A surface that mixes large hydrophobic side chains with charged ones sets a binder two tasks at once. It has to cover the greasy groups closely enough to exclude water, and it has to leave each nearby charge either solvated or paired. The site considered here, on the deoxyguanosine triphosphohydrolase inhibitor, is such a surface: a helical stretch and its neighboring strands and loops present methionines and tryptophans alongside acidic and basic residues.

The target sequence is: MGRLYSGNLAAYKSALEGLEVLGCNVKITHEVVTERRVRAINIEVSMMTSGDMMGKESFMHYDDDVLFNTCTAWMRGLAEAISSWK

The binder is a nanobody (VHH), which starts as: EVQLLESGGGEVQPGGSLRLSCAASGFTISSNAVSWYRQAPGKQREWVSTILRDGEGYYAESVKGRFTISRDNAKNTLYLQMSSLRAEDTAVYYCAKLGFSSSGRGRGWLWYWGQGTLVTVKP

Structure prediction before any mutation:
Amino acid sequence: MGRLYSGNLAAYKSALEGLEVLGCNVKITHEVVTERRVRAINIEVSMMTSGDMMGKESFMHYDDDVLFNTCTAWMRGLAEAISSWK
Amino acid sequence: EVQLLESGGGEVQPGGSLRLSCAASGFTISSNAVSWYRQAPGKQREWVSTILRDGEGYYAESVKGRFTISRDNAKNTLYLQMSSLRAEDTAVYYCAKLGFSSSGRGRGWLWYWGQGTLVTVKP
Repeated sequence: MGRLYSGNLAAYKSALEGLEVLGCNVKITHEVVTERRVRAINIEVSMMTSGDMMGKESFMHYDDDVLFNTCTAWMRGLAEAISSWK
Repeated sequence: EVQLLESGGGEVQPGGSLRLSCAASGFTISSNAVSWYRQAPGKQREWVSTILRDGEGYYAESVKGRFTISRDNAKNTLYLQMSSLRAEDTAVYYCAKLGFSSSGRGRGWLWYWGQGTLVTVKP
């Protein structure tokens, strides 16, 4: 029952929202990669006001918790880079 | 001027170790998120690891447990300690930082990249 409530998904959503609060558009697409039984999440982050490409990455894994955790880590690093430049 | 200069690449046997360095200038490494990326022949560049300002490191799953990101603030240098190296780790490794430039006519966000250092894990 604890696995149905995954903290990794909540952290993922929080990281995505953090980028949006910073003024980014976050474009996310999903795909199932053939016979490998892996999911890919493609994330493209742009600055809403300028269209500048802030980051574009693809992550693949068969375990959804690992997949969300990896995406979260990357998005948090990106958000920190944006917020720390001043 | 932000500049990043990687070193420490080379040839290594499977299971071996290497430590990559990235000398930074034009910014303070401990005040920024700084990352490693890699690009294998014929593949797209992929994220490897990021160290945050507080010193916390994050890793792509393919390297987690084998690679450690760290820094030496006195030397303004980023490191990637690689161990248990595999053939699929063969790539040019880049250190990278997202920054904002307002100099010249090119105001905006951009990535600063080093020149890369080649790591070859022998078959």

All structures and outcomes here are computed rather than measured, so read every effect on binding as a prediction. Numbering runs sequentially along each chain and follows no antibody scheme.

In the starting model, the binder's CDR3 lies against a hydrophobic patch made of target Met47, Met54, Leu78, Ile82 and Trp85. CDR2 meets the target helix around Arg76 and Glu80, while framework residues reach target Glu57, Phe59 and Trp74. Each mutant carries one replacement and is compared with the reference, the best design up to that point.

Replacing Trp109 with Ile in the binder's CDR3 is expected to reduce affinity sharply. The tryptophan rests against target Met47, Asp52, Met54, Ile82 and Trp85, and makes a backbone hydrogen bond to Asp52. With isoleucine, the model finds no reliable binding arrangement. A small branched side chain probably cannot span the strand, loop and helix residues that the broad indole ring reaches.

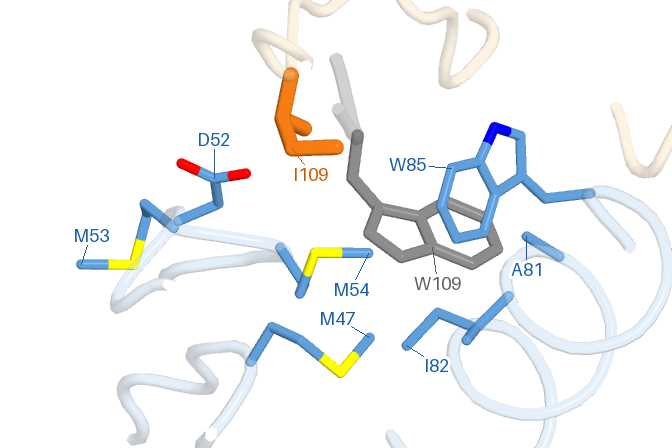
Trp109 to Ile, with the old side chain in gray, the new one in orange and target residues, including Met47, Met54, Ile82 and Trp85, in blue. Dashes in these pictures mark polar contacts in a single prediction; the text goes by what most predictions agree on, which may be fewer bonds.

Changing binder Arg53 to Lys, in CDR2, leaves predicted affinity about the same. Arginine forms a salt bridge and a backbone hydrogen bond with target Glu80, and lies against both Glu80 and Ser84. Lysine keeps the hydrogen bond and the packing at Glu80 but loses the rest. The salt bridge thus seems dispensable when a long, positive side chain remains. The reference keeps arginine.

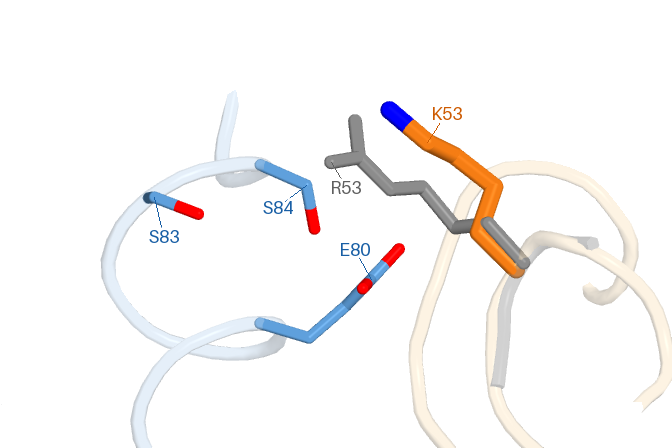
Arg53 to Lys, beside target Glu80, Ser83 and Ser84.

Next door in CDR2, Leu52 to Gln is predicted to destabilize the complex severely. Leucine leans on target Glu80, whereas the glutamine mutant cannot be placed on the target with confidence. Even a charged residue has a nonpolar stem, and leucine may suit that part of Glu80 better than an amide does.

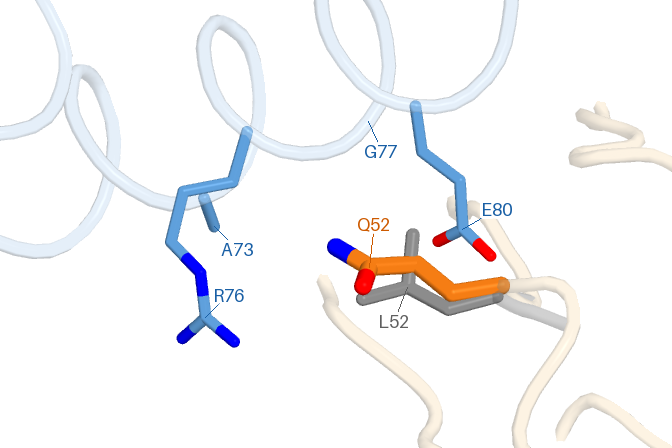
Leu52 to Gln, overlaid on the reference pose, with target Ala73, Arg76, Gly77 and Glu80.

The CDR2 replacement Tyr59 to Arg has no appreciable effect on expected affinity. Tyrosine only grazes target Thr70, and arginine has a similarly marginal contact with target Ala73. Elsewhere, binder Ala33 and Arg53 stop packing against target Glu80, and Arg53 loses its backbone hydrogen bond to it. The contacts do not explain why these losses cost so little. Tyrosine stays.

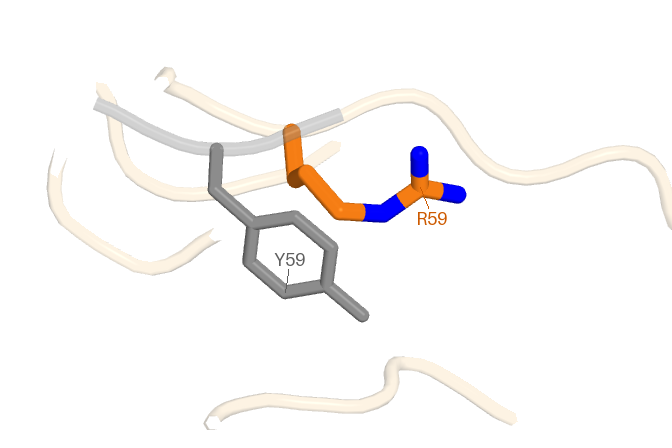
Tyr59 to Arg, with no target residue near enough to be drawn.

Glu56 to Thr, also in CDR2, is expected to enhance affinity greatly. The glutamate only brushes target Arg76, and threonine makes no lasting contact with the target. Binder Tyr58 also loses its hydrogen bond to Arg76, so the contacts offer no clear reason for the gain. One possibility is that a poorly paired charge at the edge of the interface is a burden in this setting. The Thr56 mutant becomes the reference.

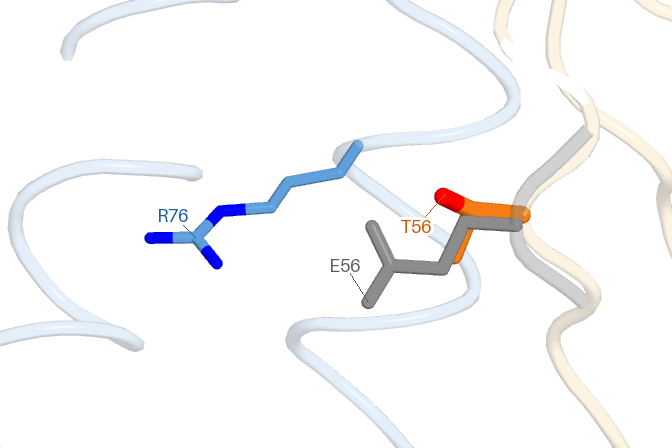
Glu56 to Thr, shown with target Arg76.

A large loss of affinity is predicted for Trp109 to Phe in CDR3. Phenylalanine still touches target Met47, Met54 and Trp85 and keeps the backbone hydrogen bond to Asp52, but it no longer packs against Asp52 or Ile82. Binder Leu98 picks up contact with Ile82, apparently without making up the difference. Aromatic character alone seems insufficient without the reach of tryptophan's fused rings.

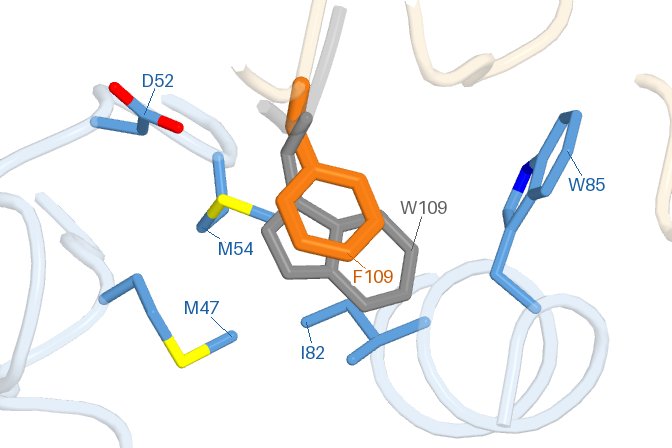
Trp109 to Phe, among target Met47, Asp52, Met54, Ile82 and Trp85.

Further along CDR3, Trp111 to Met is predicted to destabilize the complex strongly. This tryptophan donates a hydrogen bond to the backbone of target Met54 and sits against target Leu78. The mutant has no dependable docked structure. Methionine is hydrophobic, but it lacks both the flat ring and the NH donor, and either loss could matter.

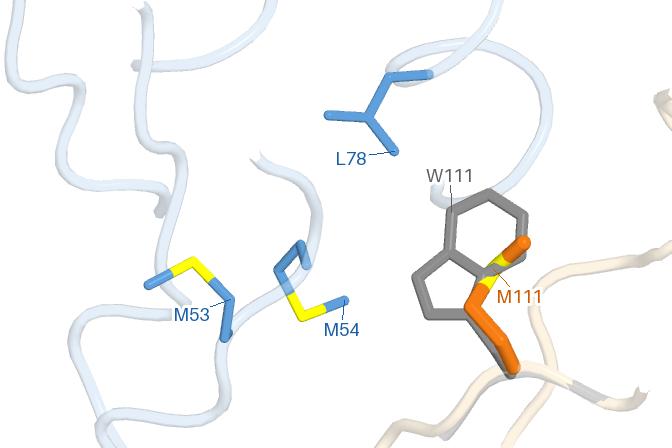
Trp111 to Met, near target Met53, Met54 and Leu78.

Trp111 to Thr, at the same binder position, is also expected to reduce affinity steeply. Again the model cannot settle on how the partners meet. Threonine can donate a hydrogen bond, but it is probably too short to reach the target's Met54 backbone or cover Leu78 as the indole does.

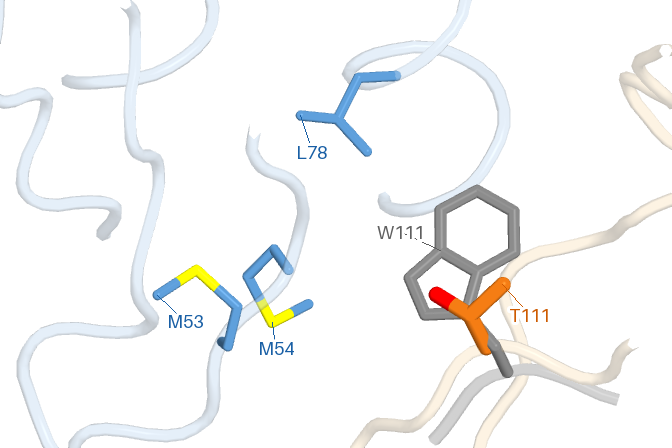
Trp111 to Thr, with target Met53, Met54 and Leu78.

With Leu52 to Asn in CDR2, the complex is predicted to be much less stable. Asparagine still lies against target Glu80, and binder Leu98 gains contact with target Ile82, but binder Arg53 loses its backbone hydrogen bond to Glu80. As with glutamine, a polar amide may be a poor substitute for leucine's hydrocarbon, and here the disturbance appears to spread to a neighbor.

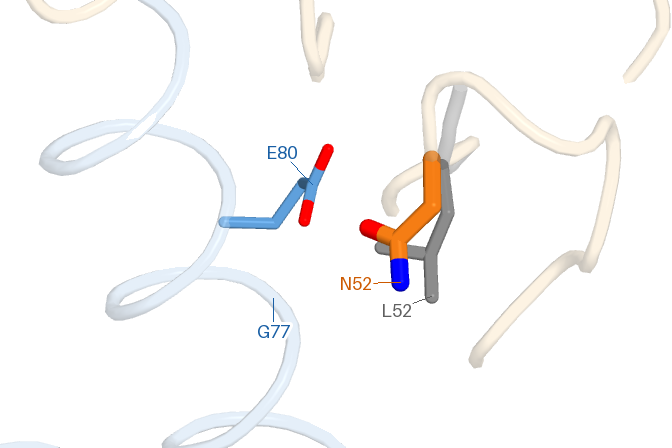
Leu52 to Asn, next to target Gly77 and Glu80.

Arg53 to His in CDR2 is expected to reduce affinity. Histidine touches target Glu80 and hydrogen bonds to it, but arginine's salt bridge, backbone hydrogen bond and contact with target Ser84 are gone. Histidine is shorter than arginine or lysine and mostly uncharged at neutral pH, which may be why it fares worse than either.

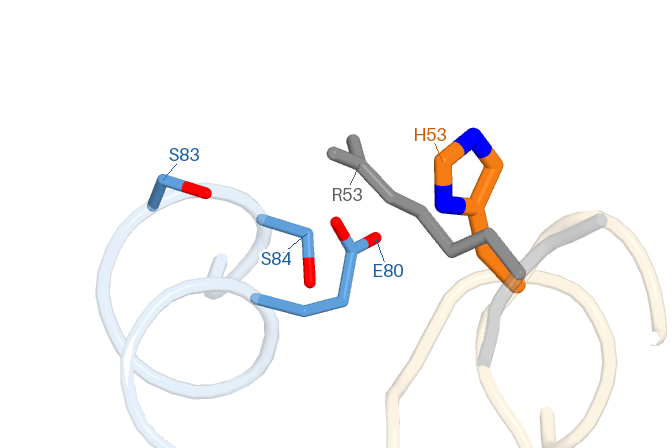
Arg53 to His, alongside target Glu80, Ser83 and Ser84.

In CDR3, Trp109 to Glu is predicted to destabilize the complex greatly. The tryptophan's broad contact gives way to a model with no trustworthy binding geometry. Glutamate would bring a negative charge among the target's methionines and close to its Asp52, probably adding desolvation and repulsion to the cost of lost bulk.

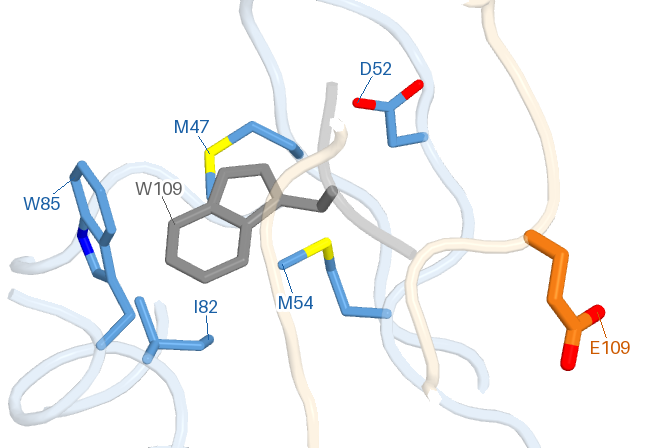
Trp109 to Glu, superimposed on the reference pose, with target Met47, Asp52, Met54, Ile82 and Trp85.

Expected affinity also falls far below the reference when binder Trp109 changes to Asn. This mutant likewise lacks a convincing placement on the target. Asparagine is neutral, so charge alone cannot account for the pattern here. What isoleucine, phenylalanine, glutamate and asparagine share is that all offer less surface than tryptophan.

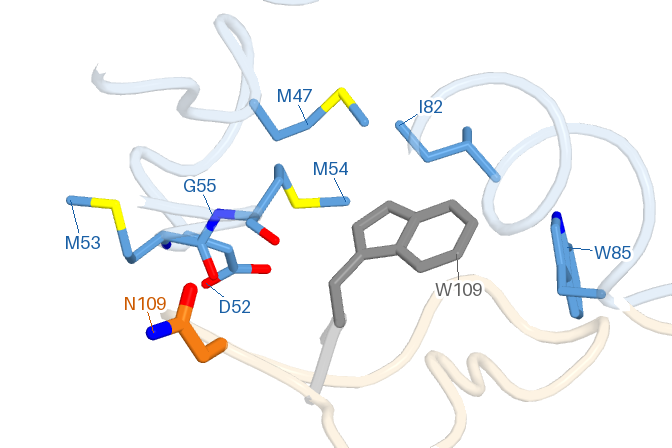
Trp109 to Asn, laid onto the reference pose, with target residues including Met47, Asp52, Met54 and Trp85.

Phe100 to Leu, in CDR3, is expected to reduce affinity by a wide margin. Both side chains rest on target Trp85, so the identity of the partner does not explain the loss. A flat aromatic ring may fit against that indole in a way that branched leucine cannot.

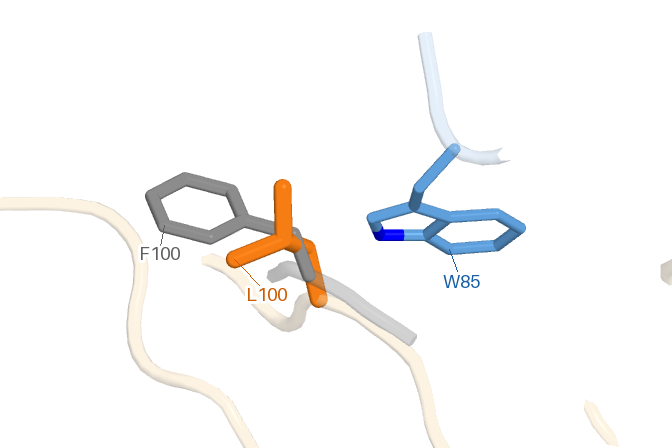
Phe100 to Leu, beside target Trp85.

Severe destabilization is predicted for Leu52 to Lys in CDR2. Leucine's neighbor is target Glu80, so a positive charge might look attractive, yet the mutant yields no credible bound arrangement. Together with the two amides, this suggests that the position needs nonpolar packing against the helix more than a polar partner for the acid.

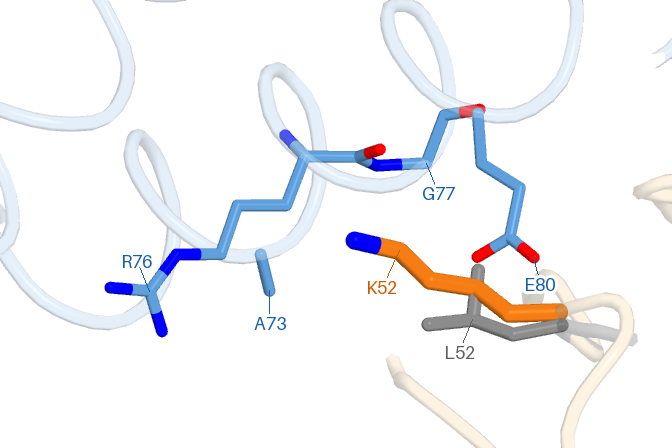
Leu52 to Lys, overlaid on the reference pose, with target Ala73, Arg76, Gly77 and Glu80.

Tyr58 to Leu, in CDR2, is predicted to stabilize the complex. Old and new side chains both lie against target Ala73 and Arg76, so no new partner accounts for the gain. In this reference the tyrosine makes no hydrogen bond to Arg76, and a compact aliphatic group may simply fit the helix better. Leu58 joins Thr56 in the new reference.

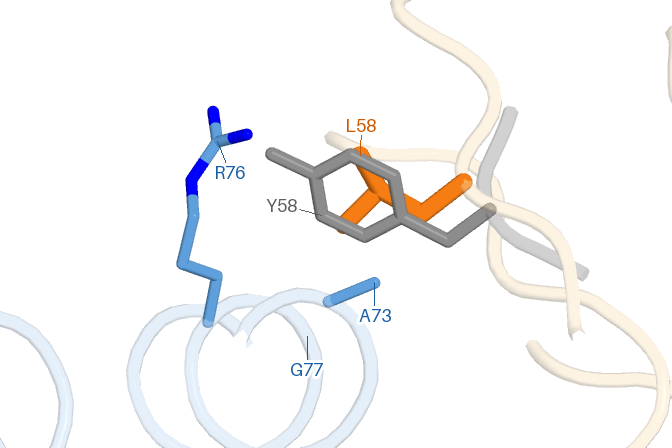
Tyr58 to Leu, with target Ala73, Arg76 and Gly77.

Predicted affinity is essentially unchanged by Phe100 to Tyr in CDR3. Tyrosine meets target Trp85 as phenylalanine does, and its hydroxyl adds no contact. Set beside the leucine result, this supports the idea that the aromatic ring is what counts. The reference retains phenylalanine.

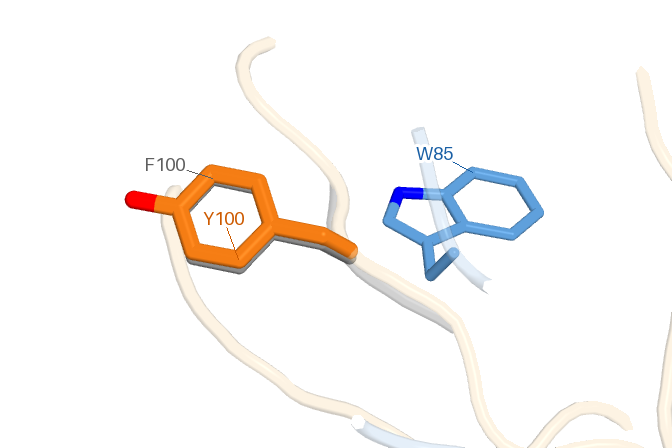
Phe100 to Tyr, next to target Trp85.

The CDR2 replacement Arg53 to Asn is expected to reduce affinity drastically. Where arginine engages target Glu80 and Ser84, asparagine leaves the binder without a well-defined position. It is short and neutral, which fits the apparent preference here for length and positive charge.

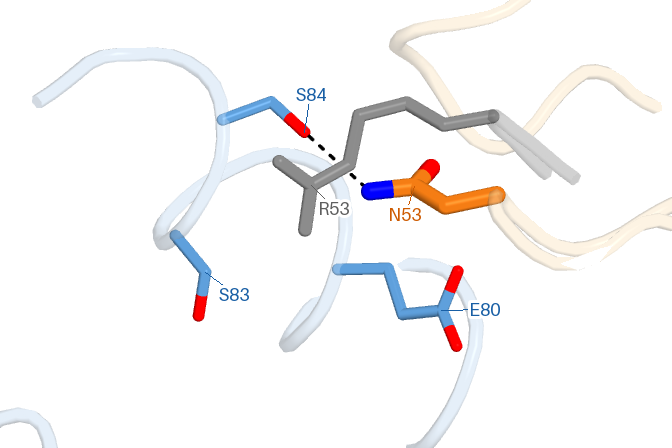
Arg53 to Asn, near target Glu80, Ser83 and Ser84.

Thr56 to Glu, which restores the starting residue in CDR2, is expected to enhance affinity. Threonine has no persistent partner, whereas glutamate now forms a salt bridge with target Arg76, a residue it only brushed before. The sole sequence difference between those two settings is at binder position 58, so the smaller leucine plausibly gives the charges room to pair. Glu56 is carried forward.

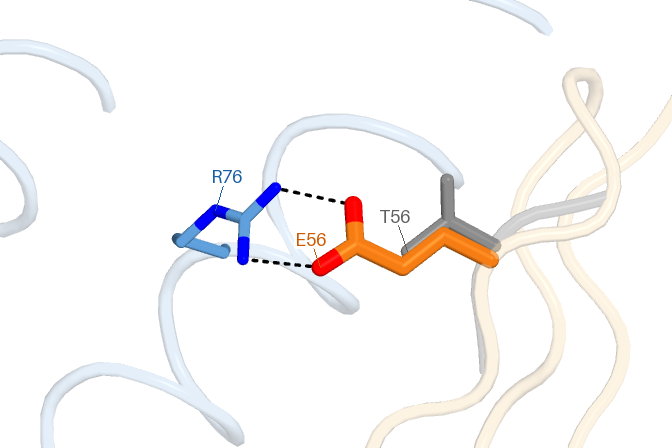
Thr56 to Glu, shown with target Arg76.

That mutant is the best design of the series: EVQLLESGGGEVQPGGSLRLSCAASGFTISSNAVSWYRQAPGKQREWVSTILRDGEGLYAESVKGRFTISRDNAKNTLYLQMSSLRAEDTAVYYCAKLGFSSSGRGRGWLWYWGQGTLVTVKP

It differs from the start only by Tyr58 to Leu, yet it is predicted to form a far more stable complex. Besides the salt bridge from Glu56, its confidently modeled interface adds a backbone hydrogen bond between binder Ala33 and target Ser84, and a hydrogen bond from binder Lys97 to the backbone of target Trp85.

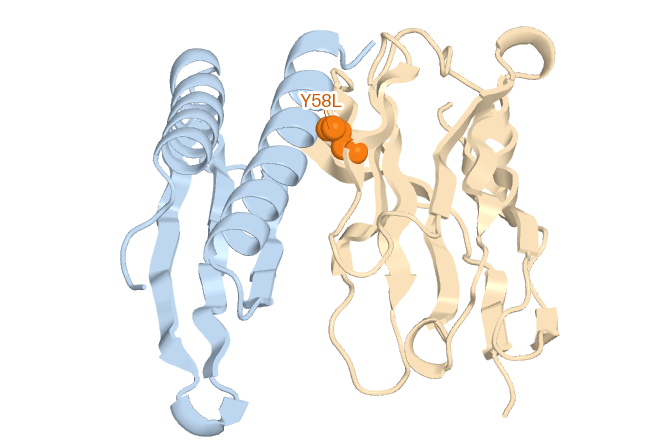
The whole final complex, with the target in pale blue, the binder in pale orange and Leu58, the side chain that differs from the start, as orange spheres.

For this target, the predictions favor large aromatic side chains in CDR3. Binder Trp109 spans the patch around target Met47, Met54 and Ile82, binder Trp111 combines packing with a hydrogen bond to the target backbone, and either Phe or Tyr at position 100 covers target Trp85. The binder's framework residues Tyr37 and Trp47 also contact target Trp74, though no mutant tests their importance.

Along the helix, the predictions favor nonpolar leucine at binder position 52 and a long, positive Arg or Lys at 53, both facing target Glu80. Near target Arg76 they favor Leu58 together with Glu56, whose charge appears useful only when it can pair. They argue against shrinking either CDR3 tryptophan, removing the ring at 100, putting a polar or charged group at 52, or using a short, neutral residue at 53.